The surface covered by the binder lay across several helices and adjoining loops of a MarR family winged helix-turn-helix transcriptional regulator from Beijerinckiaceae, and it mixed nonpolar side chains with polar and charged ones. The binder was an antibody Fv with a heavy and a light chain. All structures and outcomes described here were computed, not measured.

Target sequence: MTRNKQEAVRGDAAPRQRPKQPLFVPPVTISNETFWVDGRDDWLRETLYLMVLCLNQLHTFREAFGRAMDLTSPQFAVLMGTAYTQGVEGVSIGTLATHVHLAPTHVTTEVGRLIRLGLLQKRPNNEDRRSVLVRLSPQGEKAIRAVVPLVRSVNDQLFDSVTRDELQSILQFFRRFATNSEIALTRINSTKRPAKRRSAKTPD

Starting antibody: VH: EVQLVQSGAEVKKPGASVKVSCKASGYTSTVYWIYWVRQAPGQGLEWIGEILPLNGKTNFNEKFKSRATLTVDTSTSTAYLELSSLRSEDTAVYYCARLTPIFYWGQGTLVTVSS VL: DIQMTQSPSSLSASVGDRVTITCKASQNIDDNLAWFQQKPGKAPKGLIRSASNLLSGVPSRFSGSGSGTDFTLTISSLQPEDFATYYCQQLLTDPTTFGQGTKVEIK

Here is the predicted structure of the unmutated complex.
Amino acid sequence: MTRNKQEAVRGDAAPRQRPKQPLFVPPVTISNETFWVDGRDDWLRETLYLMVLCLNQLHTFREAFGRAMDLTSPQFAVLMGTAYTQGVEGVSIGTLATHVHLAPTHVTTEVGRLIRLGLLQKRPNNEDRRSVLVRLSPQGEKAIRAVVPLVRSVNDQLFDSVTRDELQSILQFFRRFATNSEIALTRINSTKRPAKRRSAKTPD
Amino acid sequence: EVQLVQSGAEVKKPGASVKVSCKASGYTSTVYWIYWVRQAPGQGLEWIGEILPLNGKTNFNEKFKSRATLTVDTSTSTAYLELSSLRSEDTAVYYCARLTPIFYWGQGTLVTVSS
Amino acid sequence: DIQMTQSPSSLSASVGDRVTITCKASQNIDDNLAWFQQKPGKAPKGLIRSASNLLSGVPSRFSGSGSGTDFTLTISSLQPEDFATYYCQQLLTDPTTFGQGTKVEIK
């Protein structure tokens, strides 16, 4: 990849005696040598930077879908999560929170806002009177049916030429990465300060 | 804040057509249906139909389906109701409304059909 | 179509009175019921969604109850500005249908 652009016209030039500046060779950032090429982990580093780029882009799409519905990004996520988990009876806050990967208290807040907006409704939980089920209102169902073609058109472009095997591998990678991230964050928490946290290492 | 602003009052003769506009301002999503409802003098509210701004899909009360046309110009955020073959019983205030996320109603447009 | 029937058609009450208006649906609509207030010459204004959820900016003297086919709007202490016609609306299915209205007059 690195090319010396000066070698094409060296036939009659006086020799350049000044050596190139010393090259800084960064230390590897992972111990697993199967990720190294010639003692460097460049493609792991590239992968991490691409992951950050793609996560930012996904966040941007969620914000755009939210704006299409006059909703914030978390409201959109909770509304869509409800639509795909509610079943016949509705979905509990706990189950919904697990599905959308938000804290239960955060989901409770967004559900309350979506109910006031007329997009969600509470239902009694006949199986557990201590909890409440949540489902789309009829107007929420109409809104979901209206936005899904937009979501589909964006996803069709995002996953163009992506194979089923690639998507399954990516799914398994993210499941493992999410679990490993929880463990890794525990090890960092004793040093948690407002400074110097690298966004490339934190998925959120 | 969302506002729905309708065109002014109209006087029409039987057999004519009328076109009422409804312009949205503020945050205006294209995924929420715009409803059209009318209210004859001294009477209750009657649903005419609805249109989805995103793709122009419509649903109509069967009573109006043959005479009503609903359209949207997304570039101006304006919905239109056109009602043809007017009769004296079409005299009413015509409203546009958005029922979600919260209720927004236009101020209404009086259409008077008289000889 | 789902028919919505309100009672009474009109009532007269004094400031401070508790007022109750009922709405019956011709079939089960769960809690998919809204209440509106309409003053003369004005567009309807939403009061309650999902049978009992008070909308933002609506005074707390308004409340709604019911599920299935029988619904009630209650004004706990009638104020002069509550003189209006009140409508219920089912939001379960198209065509969305309205009750015929209840006119509240202040004595």

Numbering ran sequentially along each chain, without an antibody scheme, and residues not marked heavy or light belong to the target. Each round was compared with the baseline, the best design up to that point.

In the first round, the predicted change in binding for heavy Y35E/light D94Q was a decrease. Heavy Tyr35 had hydrogen-bonded to target Gln139 and Lys142, and light Asp94 had formed a salt bridge with that lysine. Neither new side chain could be placed reliably, so disruption of this polar network was only a plausible explanation. The starting design remained the baseline.

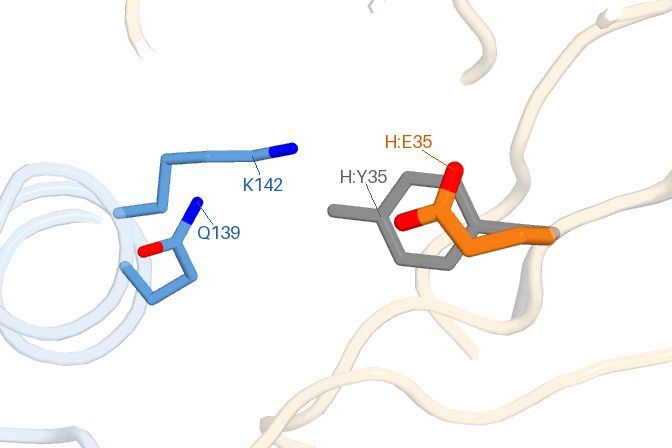
Heavy Y35E is shown beside target Gln139 and Lys142, with the old side chain gray, the new one orange and the target residues blue. These views use one predicted model apiece and draw its polar contacts as dashes; a bond that most other predictions lack is treated as absent in the text.

With heavy L54Y/T100I, the modelled complex seemed more tightly bound. Heavy Leu54 had only grazed target Ala146, whereas tyrosine lay against Pro149 and Leu150 and hydrogen-bonded to the Leu150 backbone. Heavy Ile100 kept the threonine's contacts with Leu119 and Gln139 and added Gly118, although heavy Ile102 lost Leu117. Both replacements offered more surface for packing, either could have helped, and both were carried forward.

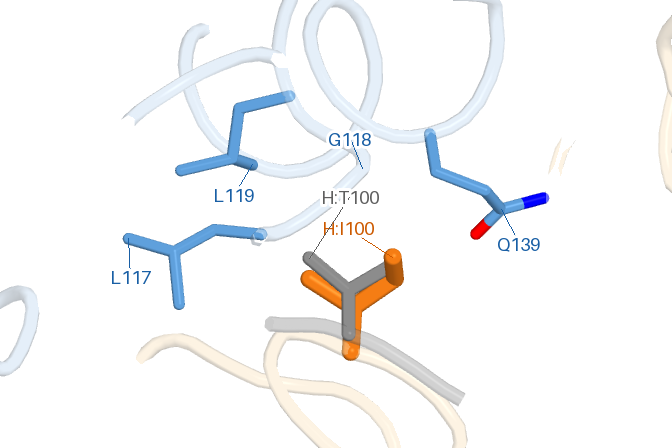
Heavy T100I is shown with target Leu117, Gly118, Leu119 and Gln139.

By the model's reckoning, the heavy Y54L/light L92Y variant was a weaker binder than the baseline, and it was dropped. Restoring heavy Leu54 exchanged the contacts with target Pro149 and Leu150 for a faint one with Ala146. Light position 92 merely brushed Pro138 with either side chain, which made the missing heavy-chain ring the likelier cause.

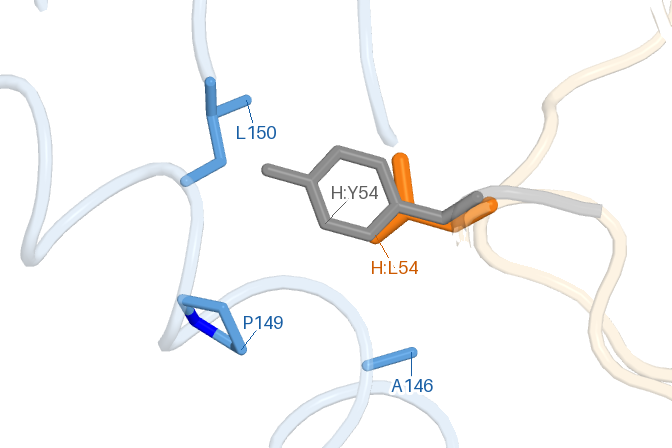
Heavy Y54L is shown with target Ala146, Pro149 and Leu150.

For heavy I102R, the computed effect on binding was an increase. The isoleucine had made no lasting contact, but arginine reached target Leu117 and Asp70, forming both a salt bridge and a backbone hydrogen bond with the aspartate. A long, positive side chain apparently suited this acidic loop residue, which heavy Arg98 had engaged from the start. The replacement joined the baseline.

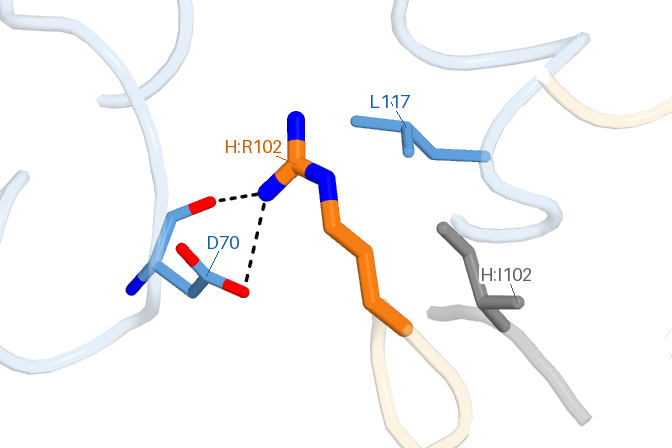
Heavy I102R is shown with target Asp70 and Leu117.

With light R49P/D94Q, the predicted complex seemed much more loosely bound. Light Arg49, a framework residue, had rested against target Leu117 and Gly118 and hydrogen-bonded to the Leu117 backbone, while light Asp94 had paired with Lys142. The positions of the new residues were uncertain. Still, proline cannot donate a hydrogen bond and glutamine carries no charge, so either might have contributed. Neither was kept.

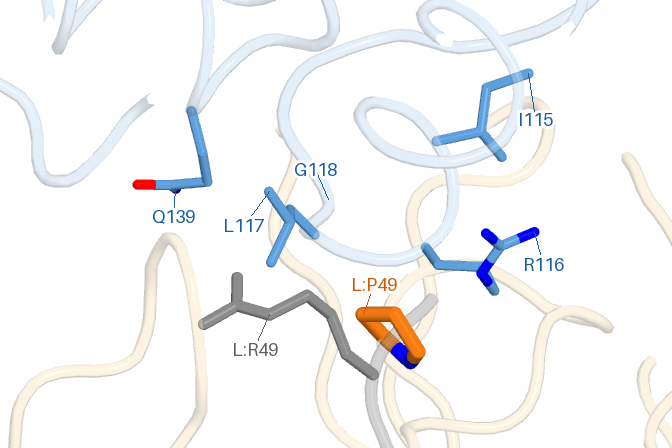
Light R49P is shown with target Ile115, Arg116, Leu117, Gly118 and Gln139.

The model rated heavy P101I/light L91T a far stronger binder than the baseline. Heavy Pro101 had touched target Asp70, Leu117 and Leu119; isoleucine instead settled against Met69 and Leu119, a nonpolar pair suited to a branched hydrocarbon. Light Thr91 retained the leucine's contact with Gln139. Elsewhere, heavy Trp33 gained packing with Ala146 and a hydrogen bond to the Lys142 backbone, and the backbone of heavy Leu99 bonded to Gln139, though heavy Arg102 left Leu117. Removing proline may have let the loop seat better, but this round did not separate the two replacements. Both were retained.

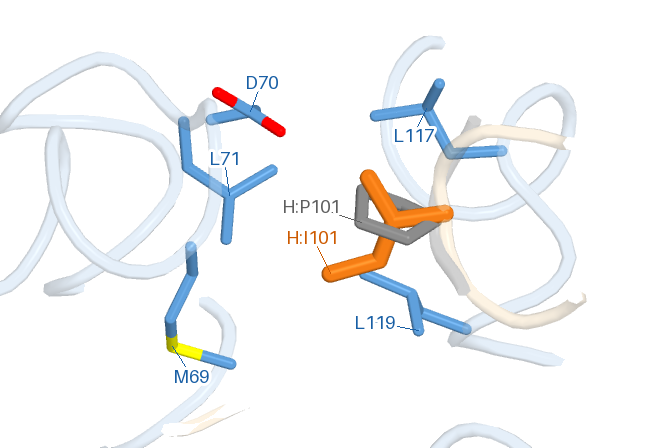
Heavy P101I is shown with target Met69, Asp70, Leu71, Leu117 and Leu119.

For heavy L52I/Y54W, predicted binding fell. Heavy Trp54 still covered target Pro149 and Leu150 and added a hydrogen bond to the Ala146 backbone. However, heavy Ile52 scarcely reached Ala146, where leucine had packed. Heavy Trp33 also lost that alanine, heavy Ser29 lost its packing with Ala68, and light Asp31 lost its bond to Gln121. The altered shapes may have unsettled neighbouring contacts, and the baseline stood.

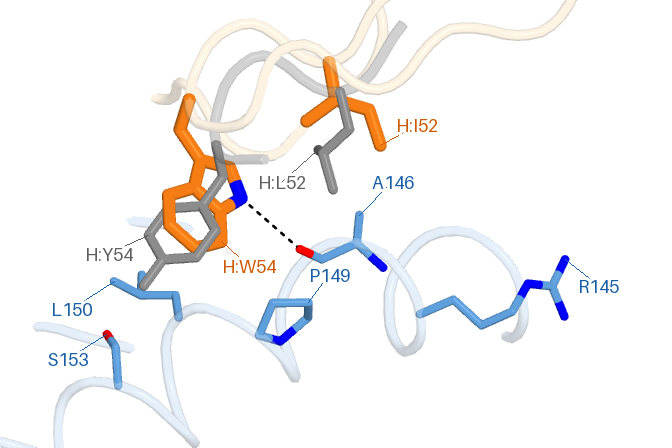
Heavy L52I/Y54W is shown with target Arg145, Ala146, Pro149, Leu150 and Ser153.

With heavy T30N/I34L/K57D and light L92Y, the complex appeared more tightly bound in the model, and all four replacements entered the baseline. The contacts did not explain the gain. None of the three heavy positions touched the target consistently before or after, and light Tyr92, like the leucine, only skimmed target Pro138.

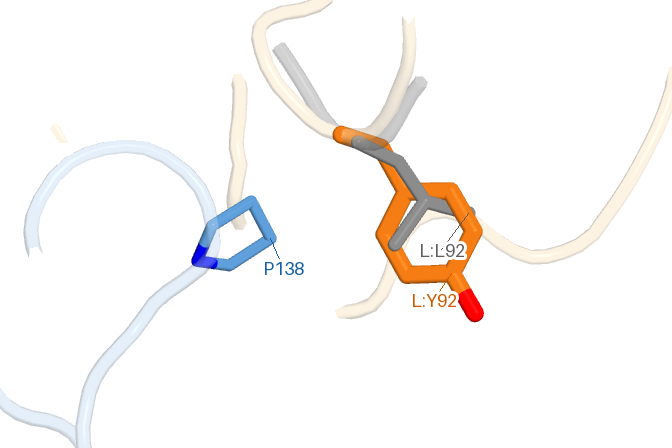
Light L92Y is shown with target Pro138.

The variant combining heavy S29G/Y54L/I101P with light D31N was computed to be a far weaker binder and was discarded. Heavy Gly29 lacked the serine's hydrogen bond to the target Ala68 backbone, heavy Leu54 gave up Pro149 and Leu150, and heavy Pro101 traded Met69 and Leu119 for Asp70 and Leu117. Heavy Trp33 lost the contacts it had gained when isoleucine arrived at heavy position 101, suggesting that the two sites were coupled. Light position 31 stayed marginal. New packing by heavy Tyr27 on Arg67 and Ala68 apparently could not offset the combined losses.

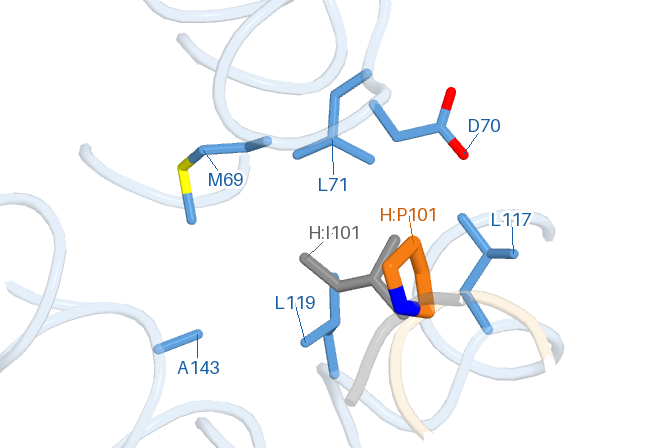
Heavy I101P is shown with target Met69, Asp70, Leu117, Leu119 and Ala143.

The predicted change for heavy R102I/light R49Y was a large decrease in binding. Heavy Ile102 lost the arginine's contact with target Asp70. Light Tyr49 still packed and made backbone hydrogen bonds, but its contacts shifted from Arg116 and Leu117 to Ile115 and Arg116. Losing the positive charge beside Asp70 probably mattered, although the shift could also have been costly. Both arginines stayed.

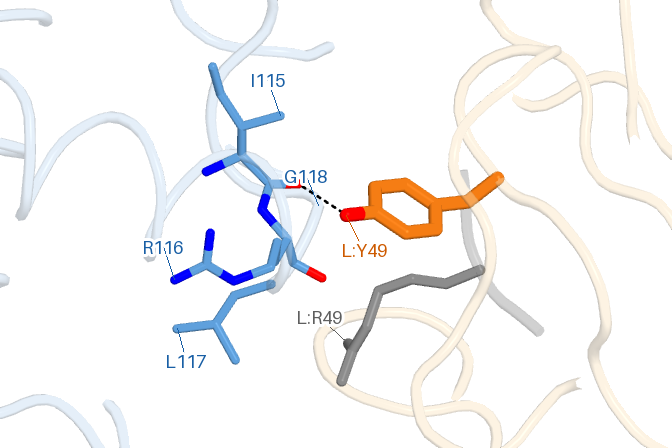
Light R49Y is shown with target Ile115, Arg116, Leu117 and Gly118.

With heavy R102N/light N53W, the modelled complex seemed more loosely bound. The short, neutral heavy Asn102 hardly reached target Asp70, and heavy Ile101 lost Met69. Light Trp53 leaned on Arg116 but forfeited the asparagine's hydrogen bond to the Ile115 backbone. Added bulk seemed a poor substitute for these polar interactions, and the pair was set aside.

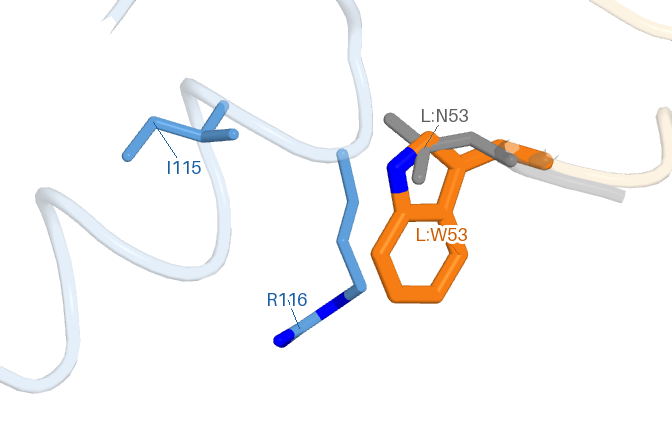
Light N53W is shown with target Ile115 and Arg116.

By the model's estimate, heavy W33N/light S50H bound far more weakly than the baseline, which was retained. Heavy Trp33 had spanned target Lys142 and Ala146 and bonded to the lysine's backbone, whereas asparagine made only glancing contact with Lys142. Light His50 reached Gly118 and Gln121, making more contact than serine had, so loss of the broad indole ring was the more likely cause.

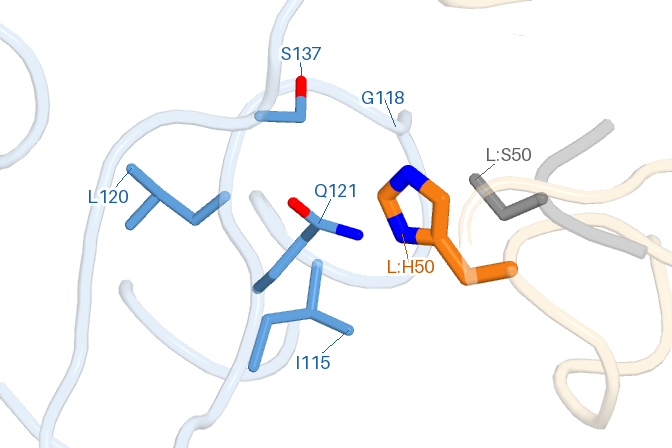
Light S50H is shown with target Ile115, Gly118, Leu120, Gln121 and Ser137.

For heavy S29I/W33L/I101R with light D31Q, the expected change in binding was a decrease. Heavy Ile29 lost the hydrogen bond to target Ala68, heavy Leu33 kept only packing with Lys142, and heavy Arg101 held Leu119 but not Met69. Light Gln31 lost an already faint contact with Gln121. Missing backbone bonds and a charge at a nonpolar site were both plausible costs, and none of the replacements was adopted.

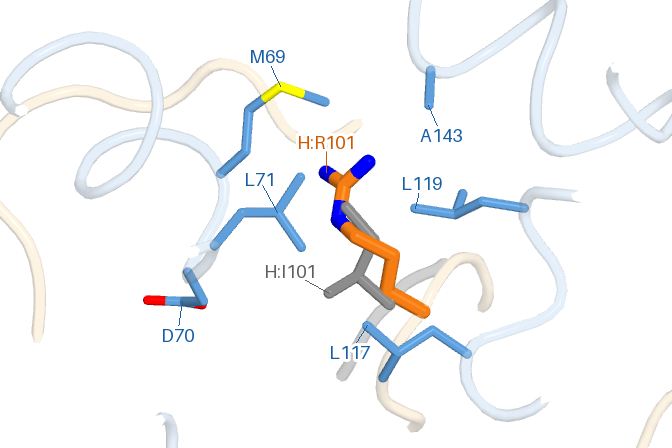
Heavy I101R is shown with target Met69, Asp70, Leu117, Leu119 and Ala143.

With heavy L52I/N55M, the computed complex looked more loosely bound, leaving the baseline unchanged. The direct contacts gave no clear reason, since heavy Ile52 still met target Ala146 and heavy Met55 engaged Pro149 more fully than asparagine had. Heavy Trp33, however, lost Ala146, as in the earlier round containing heavy L52I. Branching closer to the backbone may have disturbed that packing, although the isoleucine was not tested alone.

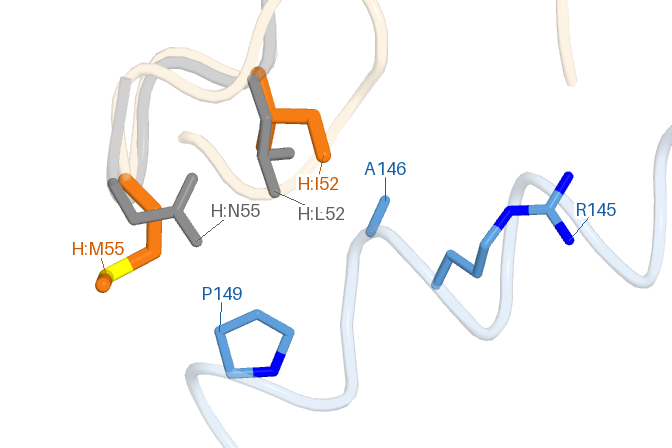
Heavy L52I/N55M is shown with target Arg145, Ala146 and Pro149.

By the model's reckoning, heavy W33Y was about as good a binder as the baseline. Tyrosine preserved the packing against target Lys142 and Ala146. The hydrogen bond to the lysine's backbone disappeared, but heavy Tyr35 gained a bond to Lys142, perhaps in compensation. Either aromatic ring thus seemed adequate, and tryptophan stayed.

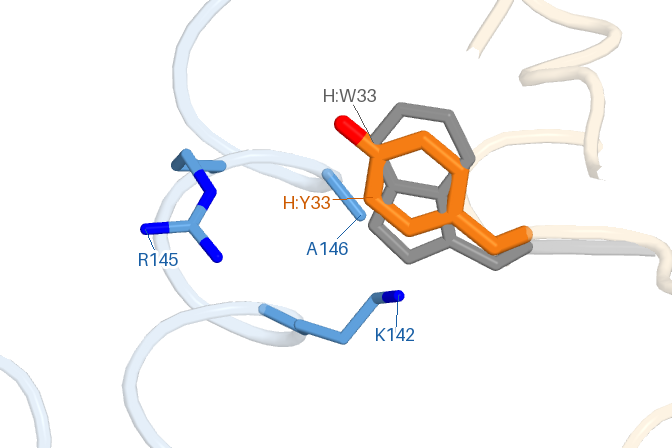
Heavy W33Y is shown with target Lys142, Arg145 and Ala146.

The best design overall came from the eighth round and carried heavy T30N/I34L/L54Y/K57D/T100I/P101I/I102R with light L91T/L92Y. It was predicted to bind far better than the starting antibody, and its interface was modelled with confidence.

Final antibody: VH: EVQLVQSGAEVKKPGASVKVSCKASGYTSNVYWLYWVRQAPGQGLEWIGEILPYNGDTNFNEKFKSRATLTVDTSTSTAYLELSSLRSEDTAVYYCARLIIRFYWGQGTLVTVSS VL: DIQMTQSPSSLSASVGDRVTITCKASQNIDDNLAWFQQKPGKAPKGLIRSASNLLSGVPSRFSGSGSGTDFTLTISSLQPEDFATYYCQQTYTDPTTFGQGTKVEIK

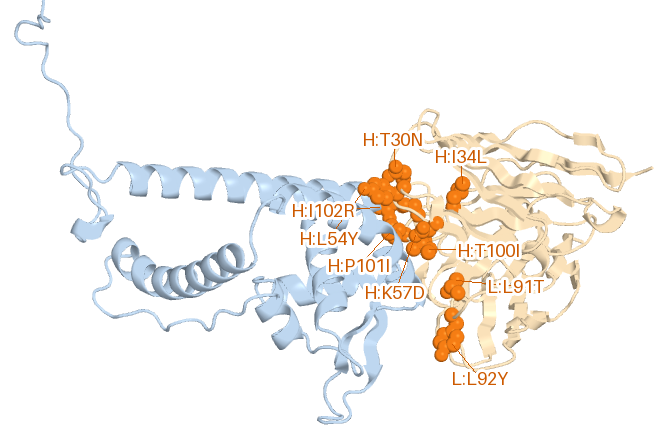
The whole final complex is shown with the target pale blue, the binder pale orange and the side chains that differ from the start as orange spheres.

Taken together, the predictions favored aromatic and aliphatic packing along the target helix bearing Lys142: tryptophan or tyrosine at heavy 33, leucine at heavy 52 against Ala146, and tyrosine at heavy 54 over Pro149 and Leu150. The preferred designs also placed isoleucine at heavy 100 beside Gln139 and at heavy 101 against Met69 and Leu119. Around this packing they matched charges, with heavy Arg98 and Arg102 at target Asp70, and heavy Glu50 and light Asp94 at target Lys142. Heavy Ser29, light Arg49 and light Asn53 supplied hydrogen bonds to the target's backbone.

The choices to avoid, inferred from combined replacements, were nonaromatic residues at heavy 33, leucine at heavy 54, isoleucine at heavy 52, and proline or arginine at heavy 101. The predictions likewise disfavored variants that removed the charge at heavy 102 or light 94, or that traded the backbone hydrogen bonds of heavy Ser29 or light Asn53 for bulk.